# A nanobody against a DUF192 domain protein

The starting design was a nanobody set against a DUF192 domain-containing protein from unclassified Actinomycetota, touching it with all three CDRs and part of its framework.

Target sequence: MPEVLAAFPRADILVSGETWTVVIADTPALRSQGLMGVSDLGDLDGMLFVFEADTTVGFWMKDTLIPLDVALFGAEGTLVDLLAMVPCADDPCPTYHPSGRYRYALESAPGAFEGLEPLELVVP

Starting nanobody: QVQLQESGGGLVQPGGSLRLSCAASGSDLSDYNVGWYRQAPGKQREPVAISFSEDVAYYAEPVKGRFTISRDNAQNKVYLQMNSLKPEDTAVYYCWLLHIETMPESWGQGTQVTVSS

Structure prediction before any mutation:
């Protein structure tokens, strides 16, 4: 696990019935940090962003060193959107906007969601 | 609106040390990610060190073990201790804040660091 993620809780979640080991970003500070400065996820499958209410907050790739795919889920774990994001080349970094309201965002390596049909999230 | 002022730059010989300071006004630094970026002539601005709000820091690979970021939330100051300086560290160094909830960036005006024999 990357050193910069030491403050994040770890948890197992279900993604289309499969167990993923993730870190949890469930506070404003943890969500703001995100995967900044991470060059390799190591043994993690990703980062799960958790919000207290449905949101339309966008994502940016400021100081994010690797490309990421992000899957956005509603409160019931149903897929809302799936975005492909690339490292930011120049300031200011563009914002990737969700297509709808979501409760959870799962960031992972590019291609991590391929073949997962239907793509669903269960947070135990 | 947060205002940032850097100080502590200058000319130093290779192997020397400098300590950069950044004074923030109008803020509670505990609500921010804070950091230092640098820009050499003709290059893109790049991150050097970022202090996240949980006492965790990111360091760019070229500066690991030589630079230390710190902050004093009570005095609203951010510091960068730079040791074992090399000519490739020559750049303008910028103080940076990112609010953890609203996410506006704030940038200082920069301070020049020149490492030369």
């Amino acid at each position: 696990m990357p050193e910069v993620l030491a403050a994040f809780p770890r948890a197992d979640i279900l993604v289309s019935g499969e167990t993923w080991t993730v870190v949890i970003a469930d506070t404003p500070a943890l969500r703001s940090q995100g995967l900044m400065g991470v060059s390799d996820l190591g043994d993690l499958d990703g980062m799960l962003f958790v919000f207290e209410a449905d949101t339309t907050v966008g994502f940016w790739m400021k100081d994010t060193l690797i490309p990421l795919d992000v899957a956005l889920f509603g409160a019931e774990g149903t897929l809302v959107d799936l975005l492909a994001m690339v490292p930011c080349a120049d300031d200011p970094c563009p914002t990737y906007h969700p297509s709808g309201r979501y409760r959870y965002a799962l960031e992972s390596a590019p291609g991590a969601f391929e073949g997962l049909e239907p793509l669903e999230l269960v947070v135990p | 609106q947060v205002q940032l002022q850097e100080s502590g730059g200058g000319l130093v010989q290779p192997g020397g040390s400098l300590r950069l300071s950044c004074a923030a006004s109008g803020s509670d630094l505990s609500d921010y990610n804070v950091g230092w970026y640098r820009q050499a002539p003709g290059k893109q601005r790049e991150p050097v060190a970022i202090s996240f709000s949980e006492d965790v820091a990111y360091y760019a690979e070229p500066v690991k073990g030589r630079f230390t970021i710190s902050r004093d939330n009570a005095q609203n100051k951010v510091y960068l201790q730079m040791n074992s300086l090399k000519p490739e560290d020559t750049a303008v160094y910028y103080c940076w804040l990112l609010h953890i909830e609203t996410m506006p960036e704030s940038w200082g005006q920069g301070t020049q660091v020149t490492v030369s024999s």

Residues are numbered sequentially along each chain, not by an antibody scheme. All structures were modelled, and the effects on binding were predicted from scores given to those models, not measured.

The binder's N33 in CDR1 and I100 and E101 in CDR3 met a target helix bearing P28, A29 and S32. CDR2 lay across the target's V4, A7, Q33, M36 and G37. The binder's Y37, W96, L98 and E105 gathered around the target loop carrying W60, K62 and D63. Each round mutated the best design so far, called the incumbent, and was compared with it.

## CDR2 at the target helix

Round 1 introduced S53T into CDR2, and the design ranked higher. The serine had only grazed the target's A29, and the threonine did the same, so the contacts did not explain the gain. Threonine's branched side chain may have steadied the loop. This design became the incumbent.

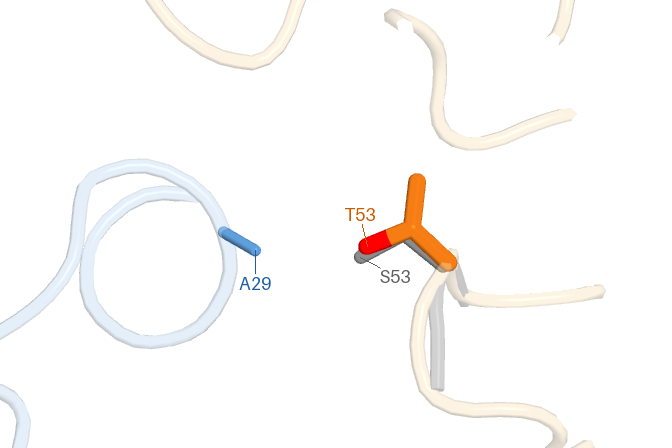
S53T beside the target's A29, with the old side chain in gray, the new one in orange and target residues in blue. In every panel, a dashed line is a polar contact in that particular model; the description keeps to bonds found in a majority of the models.

With F52Y in round 2, the nanobody was far less likely to bind, by the model. The phenylalanine had rested against the target's Q33 and M36, whereas the tyrosine variant could not be placed with confidence. Tyrosine differs only by a hydroxyl, suggesting that this spot had little room, or no partner, for a polar tip. F52 was retained.

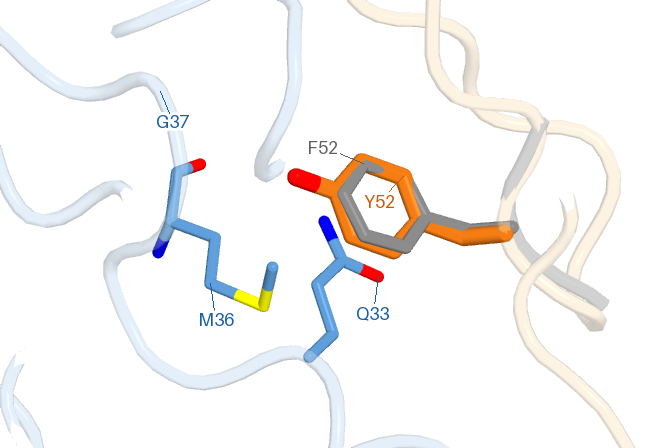
F52Y laid onto the earlier design's pose, with the target's Q33, M36 and G37.

## CDR3 along the helix and the W60 loop

Round 3 tested E101R, which was far inferior by the score. The glutamate had lain against the target's P28, and with arginine the model found no reliable arrangement of the complex. Either the reversed charge or the extra length could have been responsible, and the mutation was dropped.

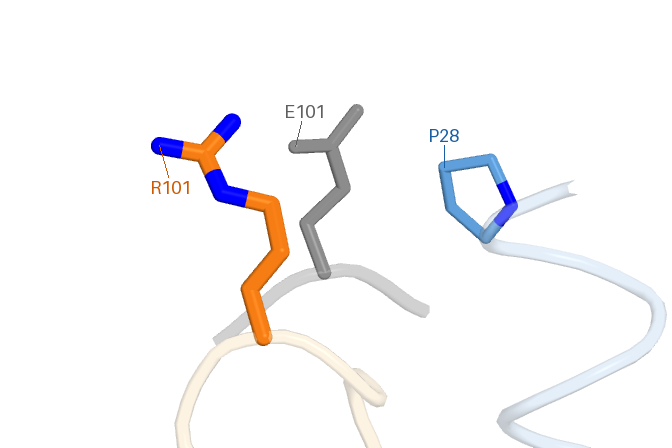
E101R superimposed on the earlier design's pose, near the target's P28.

E105Q, in round 4, was predicted to bind much more weakly. The glutamate had touched the target's W60 and formed a salt bridge with its K62, while sitting near the like charge of its D91. Glutamine kept the W60 contact and hydrogen-bonded to both K62 and D91, but could not form the salt bridge. The binder's R45 also lost its own salt bridge to D91, although its Q44 gained contact with the target's D90. The ion pairs were apparently worth more than the relief of repulsion, and E105 stayed.

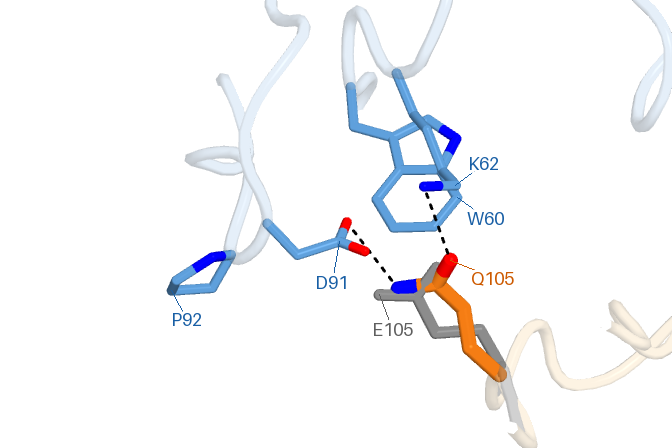
E105Q among the target's W60, K62, D91 and P92.

Round 5 brought E101S, and the design ranked far lower. Where glutamate had met the target's P28, serine left the binding mode uncertain. Since a small neutral residue fared poorly just as a long positive one had, something particular to glutamate, perhaps its negative charge, seemed to matter. The proline contact alone did not account for this, and the incumbent stood.

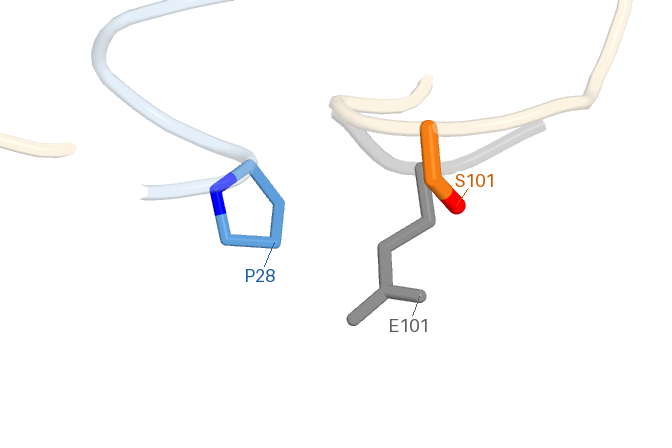
E101S placed on the earlier design's pose, next to the target's P28.

In round 6, L98V proved far inferior by the score and was set aside. Both leucine and valine touched the target's W60, so no lost partner explained the drop. Valine is shorter and branches nearer the backbone, and it may have covered the broad indole ring less well.

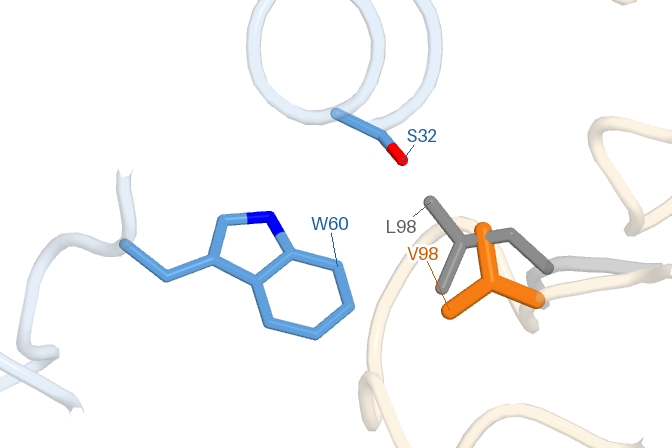
L98V with the target's S32 and W60.

## CDR1 and the CDR2 face

Y58N was the mutation in round 7, and it ranked lower. The tyrosine in CDR2 had pressed against the target's G37, but asparagine only brushed G37 and V4. The binder's E54 also lost contact with the target's A7. Glycine leaves its backbone open to a bulky neighbor, and a short polar amide probably covered that surface poorly. The tyrosine was kept.

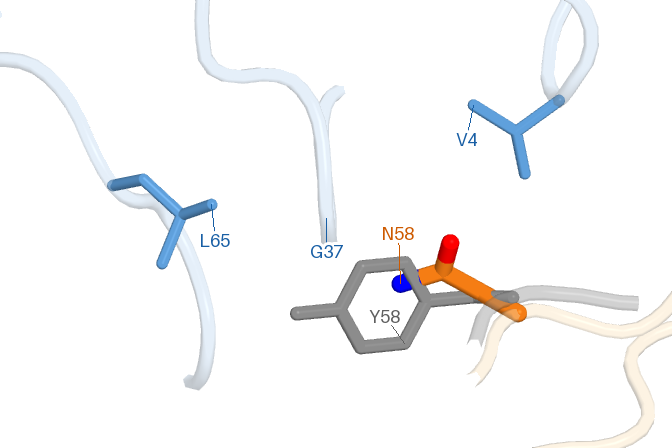
Y58N near the target's V4, G37 and L65.

Round 8 made N33H in CDR1, and the nanobody was predicted to bind more tightly. Asparagine had offered a hydrogen bond to the target's S32. Histidine preserved it, added hydrogen bonds to the backbone of the target's A29 and Q33, and nestled against all of these residues. A compact ring with polar nitrogens seemed well suited to a helix surface offering both packing and hydrogen bonds. This design took over as the incumbent.

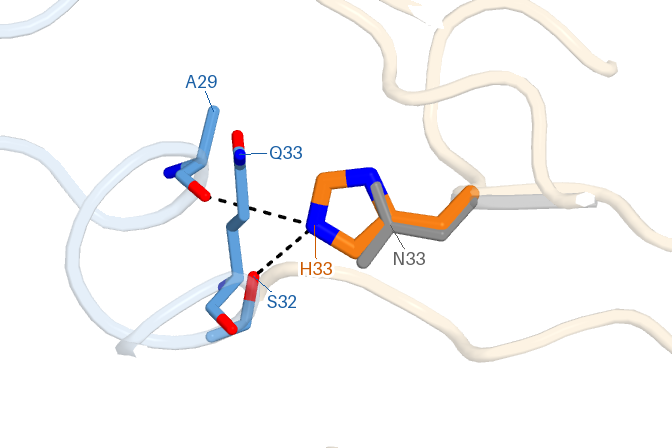
N33H against the target's A29, S32 and Q33.

E54V+Y58L, in round 9, was superior by the score. Valine took over the glutamate's contact with the target's A7, while leucine kept the tyrosine's contact with G37 and also reached V4. Elsewhere, the binder's W96 lost touch with the target's M36, and its E105 no longer packed against K62, though the salt bridge remained. Aliphatic side chains plausibly suited this nonpolar patch, but neither mutation was tested alone, so the credit could not be divided. Both were carried forward in the new incumbent.

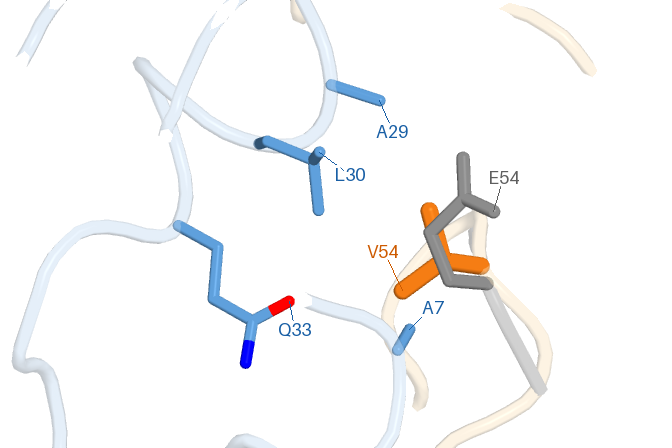
E54V with the target's A7, A29, L30 and Q33.

## Side chains across the CDR loops

Round 10 tried I100V in CDR3, which ranked about level with the incumbent. Valine met the target's P28 and A29 as isoleucine had, and the binder's E105 regained its packing against the target's K62. Isoleucine's extra carbon apparently contributed little, but with no gain from the change, I100 remained.

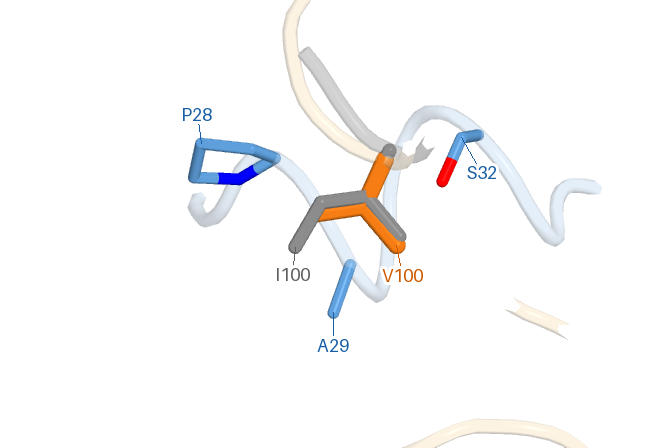
I100V beside the target's P28, A29 and S32.

F52L+V56Y made the nanobody much less likely to bind, by the model, in round 11. In the incumbent, F52 spanned the target's V4, Q33 and M36, whereas leucine reached only Q33. Tyrosine at 56 kept the valine's contact with V4 and added the target's E3. The binder's I50 and L58 picked up contacts with the target's D63 and M36, respectively, but its H33 came away from A29 and its P47 from D63. Losing the phenyl ring was a plausible cause, though the bulkier residue at 56 could also have shifted the fit. Neither mutation was kept.

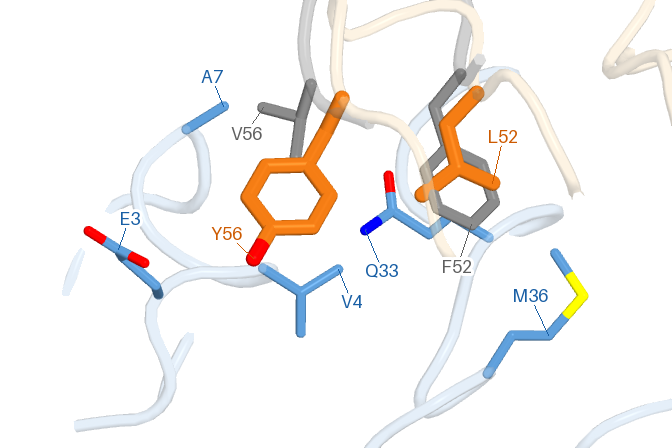
F52L+V56Y with the target's E3, V4, A7, Q33 and M36.

Round 12 applied F52Y to the current incumbent, and the result was far inferior by the score. This time the tyrosine could be placed, touching the target's V4, Q33 and M36 just as phenylalanine did, while the binder's E105 gained packing against K62. The contacts thus showed no fault. Burying a hydroxyl without a hydrogen-bond partner may have been the cost, and F52 again stayed.

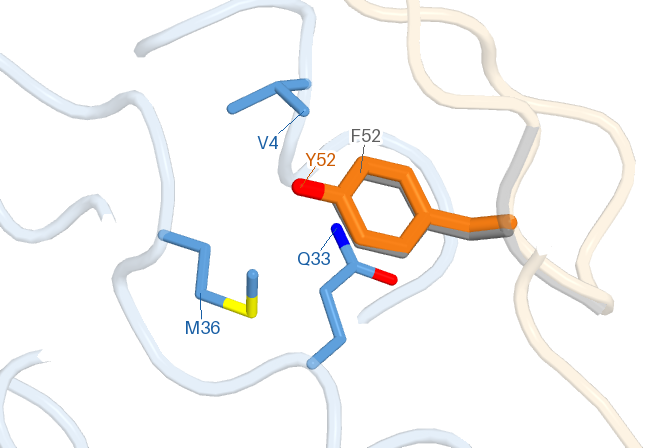
F52Y against the target's V4, Q33 and M36.

In round 13, L58G+E105I was predicted to bind far more weakly. Glycine gave up the leucine's contact with the target's G37 and scarcely reached V4. Isoleucine lay against the target's W60 and K62 but forfeited the salt bridge. Among other shifts, the binder's Q44 lost its hydrogen bond to the target's D90, and its Y37 traded packing against K62 for a hydrogen bond. Earlier rounds had shown both mutated positions to be sensitive, so either mutation could have contributed. The pair was discarded.

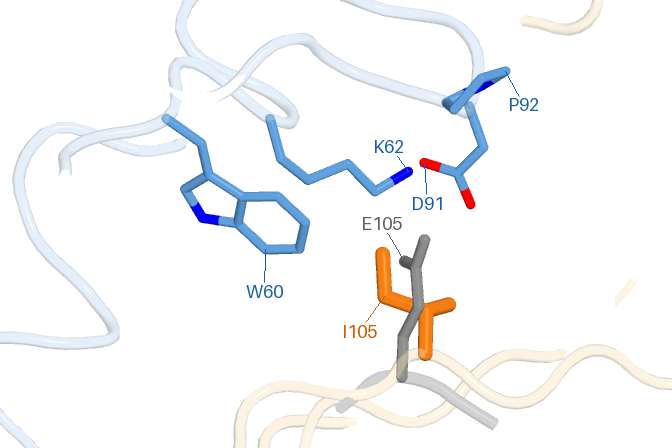
E105I among the target's W60, K62, D91 and P92.

T53I, in round 14, was essentially unchanged by the score. Isoleucine made real contact with the target's A29, which threonine had only skimmed, yet this brought no advantage. Both residues branch at the beta carbon, consistent with the idea that loop shape mattered more here than contact. The incumbent kept T53.

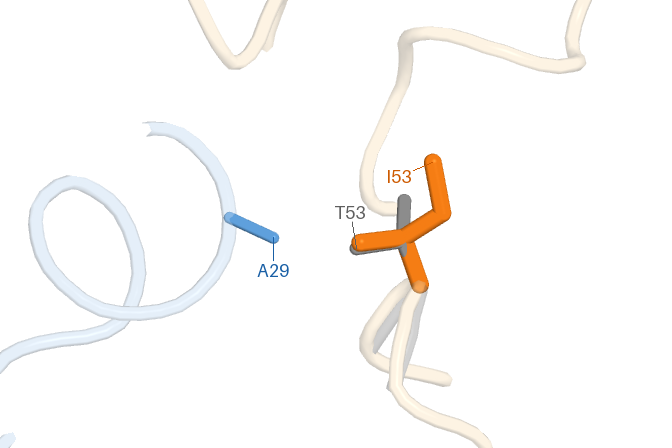
T53I next to the target's A29.

Round 15 introduced F52Q, which ranked far lower and was not adopted. Phenylalanine's packing across the target's V4, Q33 and M36 gave way to a complex the model could not settle. Taken with the tyrosine and leucine variants, this suggested a need for a side chain both broad and wholly nonpolar.

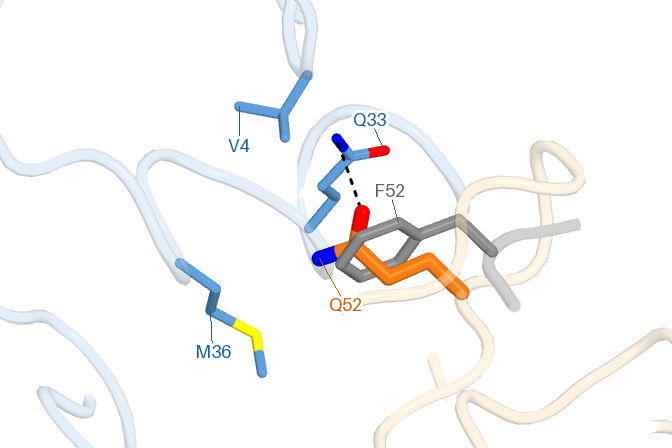
F52Q with the target's V4, Q33 and M36.

With H33Y in round 16, binding was much less likely, by the model. The histidine had fitted against the target's A29 and S32, hydrogen-bonding to the backbone of the former and to the latter. Tyrosine yielded no dependable pose. It was probably too long for a place that had accepted asparagine and favored histidine, so H33 was retained.

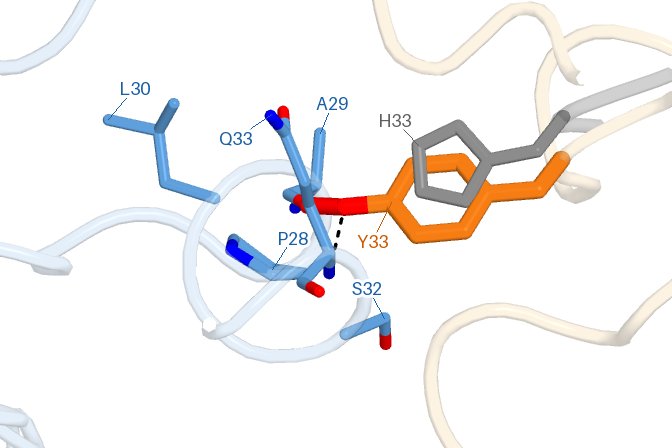
H33Y beside the target's P28, A29, L30, S32 and Q33.

I100H, in round 17, was predicted to bind much more weakly. Isoleucine had covered the target's P28 and A29. Histidine kept A29 and made a backbone hydrogen bond with the target's S32, but lost P28. The binder's H33 meanwhile lost its hydrogen bond to A29 and its packing against S32. A polar ring seemed to disturb a spot where either isoleucine or valine had fitted, and the incumbent held.

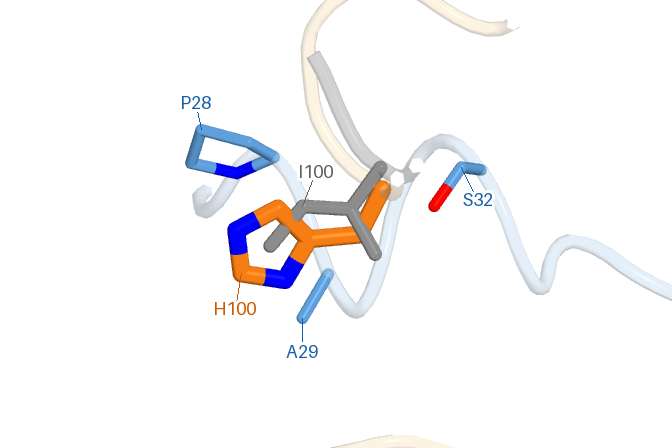
I100H with the target's P28, A29 and S32.

Round 18 combined W96Q+L98V in CDR3, and the design was far inferior by the score. Tryptophan had lain against the target's K62, and glutamine replaced that packing with a hydrogen bond. Valine at 98 still touched the target's W60. The binder's Y37 lost its packing against K62, while its I50 gained contact with D63. An aromatic face can shelter a lysine side chain, but L98V alone had already caused a large drop, so the effect of W96Q remained unresolved. Both mutations were dropped.

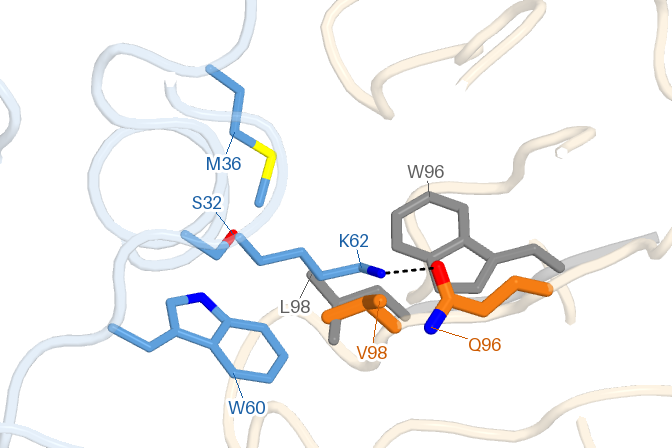
W96Q+L98V with the target's S32, M36, W60 and K62.

## The interface as a whole

The best design was the incumbent from round 9, carrying N33H+S53T+E54V+Y58L. It ranked far higher than the starting nanobody, and its interface was modelled with confidence.

Final nanobody: QVQLQESGGGLVQPGGSLRLSCAASGSDLSDYHVGWYRQAPGKQREPVAISFTVDVALYAEPVKGRFTISRDNAQNKVYLQMNSLKPEDTAVYYCWLLHIETMPESWGQGTQVTVSS

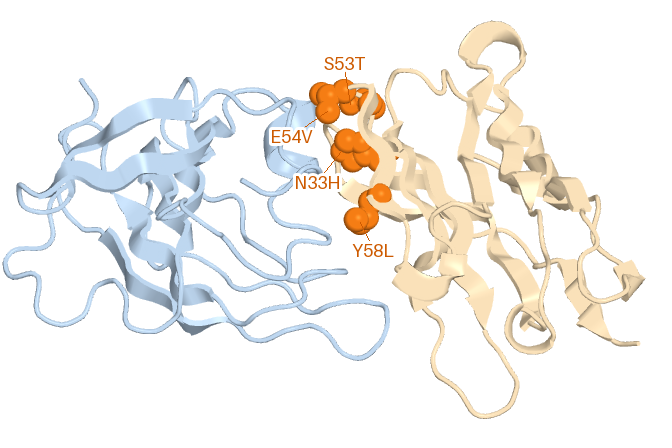
The final complex, with the target in pale blue, the binder in pale orange and the side chains that differ from the start as orange spheres.

At the target helix, the predictions favored histidine at binder position 33, where it could both pack and hydrogen-bond with A29 and S32. They favored isoleucine or valine at 100 against the target's P28 and A29, and glutamate at 101. Threonine and isoleucine served equally at 53.

Over the target's V4, A7, M36 and G37, the model preferred a nonpolar CDR2 face, with phenylalanine at 52 and the pairing of valine at 54 with leucine at 58. At the target's W60 and K62, it favored leucine at 98 and a negative charge at 105, despite the nearby D91. The binder's W96 and its framework residues Y37, Q44, R45 and P47 completed the contacts with the target's K62, D63, D90 and D91, though none was tested alone.

The changes to avoid, by these predictions, were a polar group at 52, tyrosine at 33, histidine at 100, a short polar residue at 58, a shortened side chain at 98, and loss of the glutamate at either 101 or 105.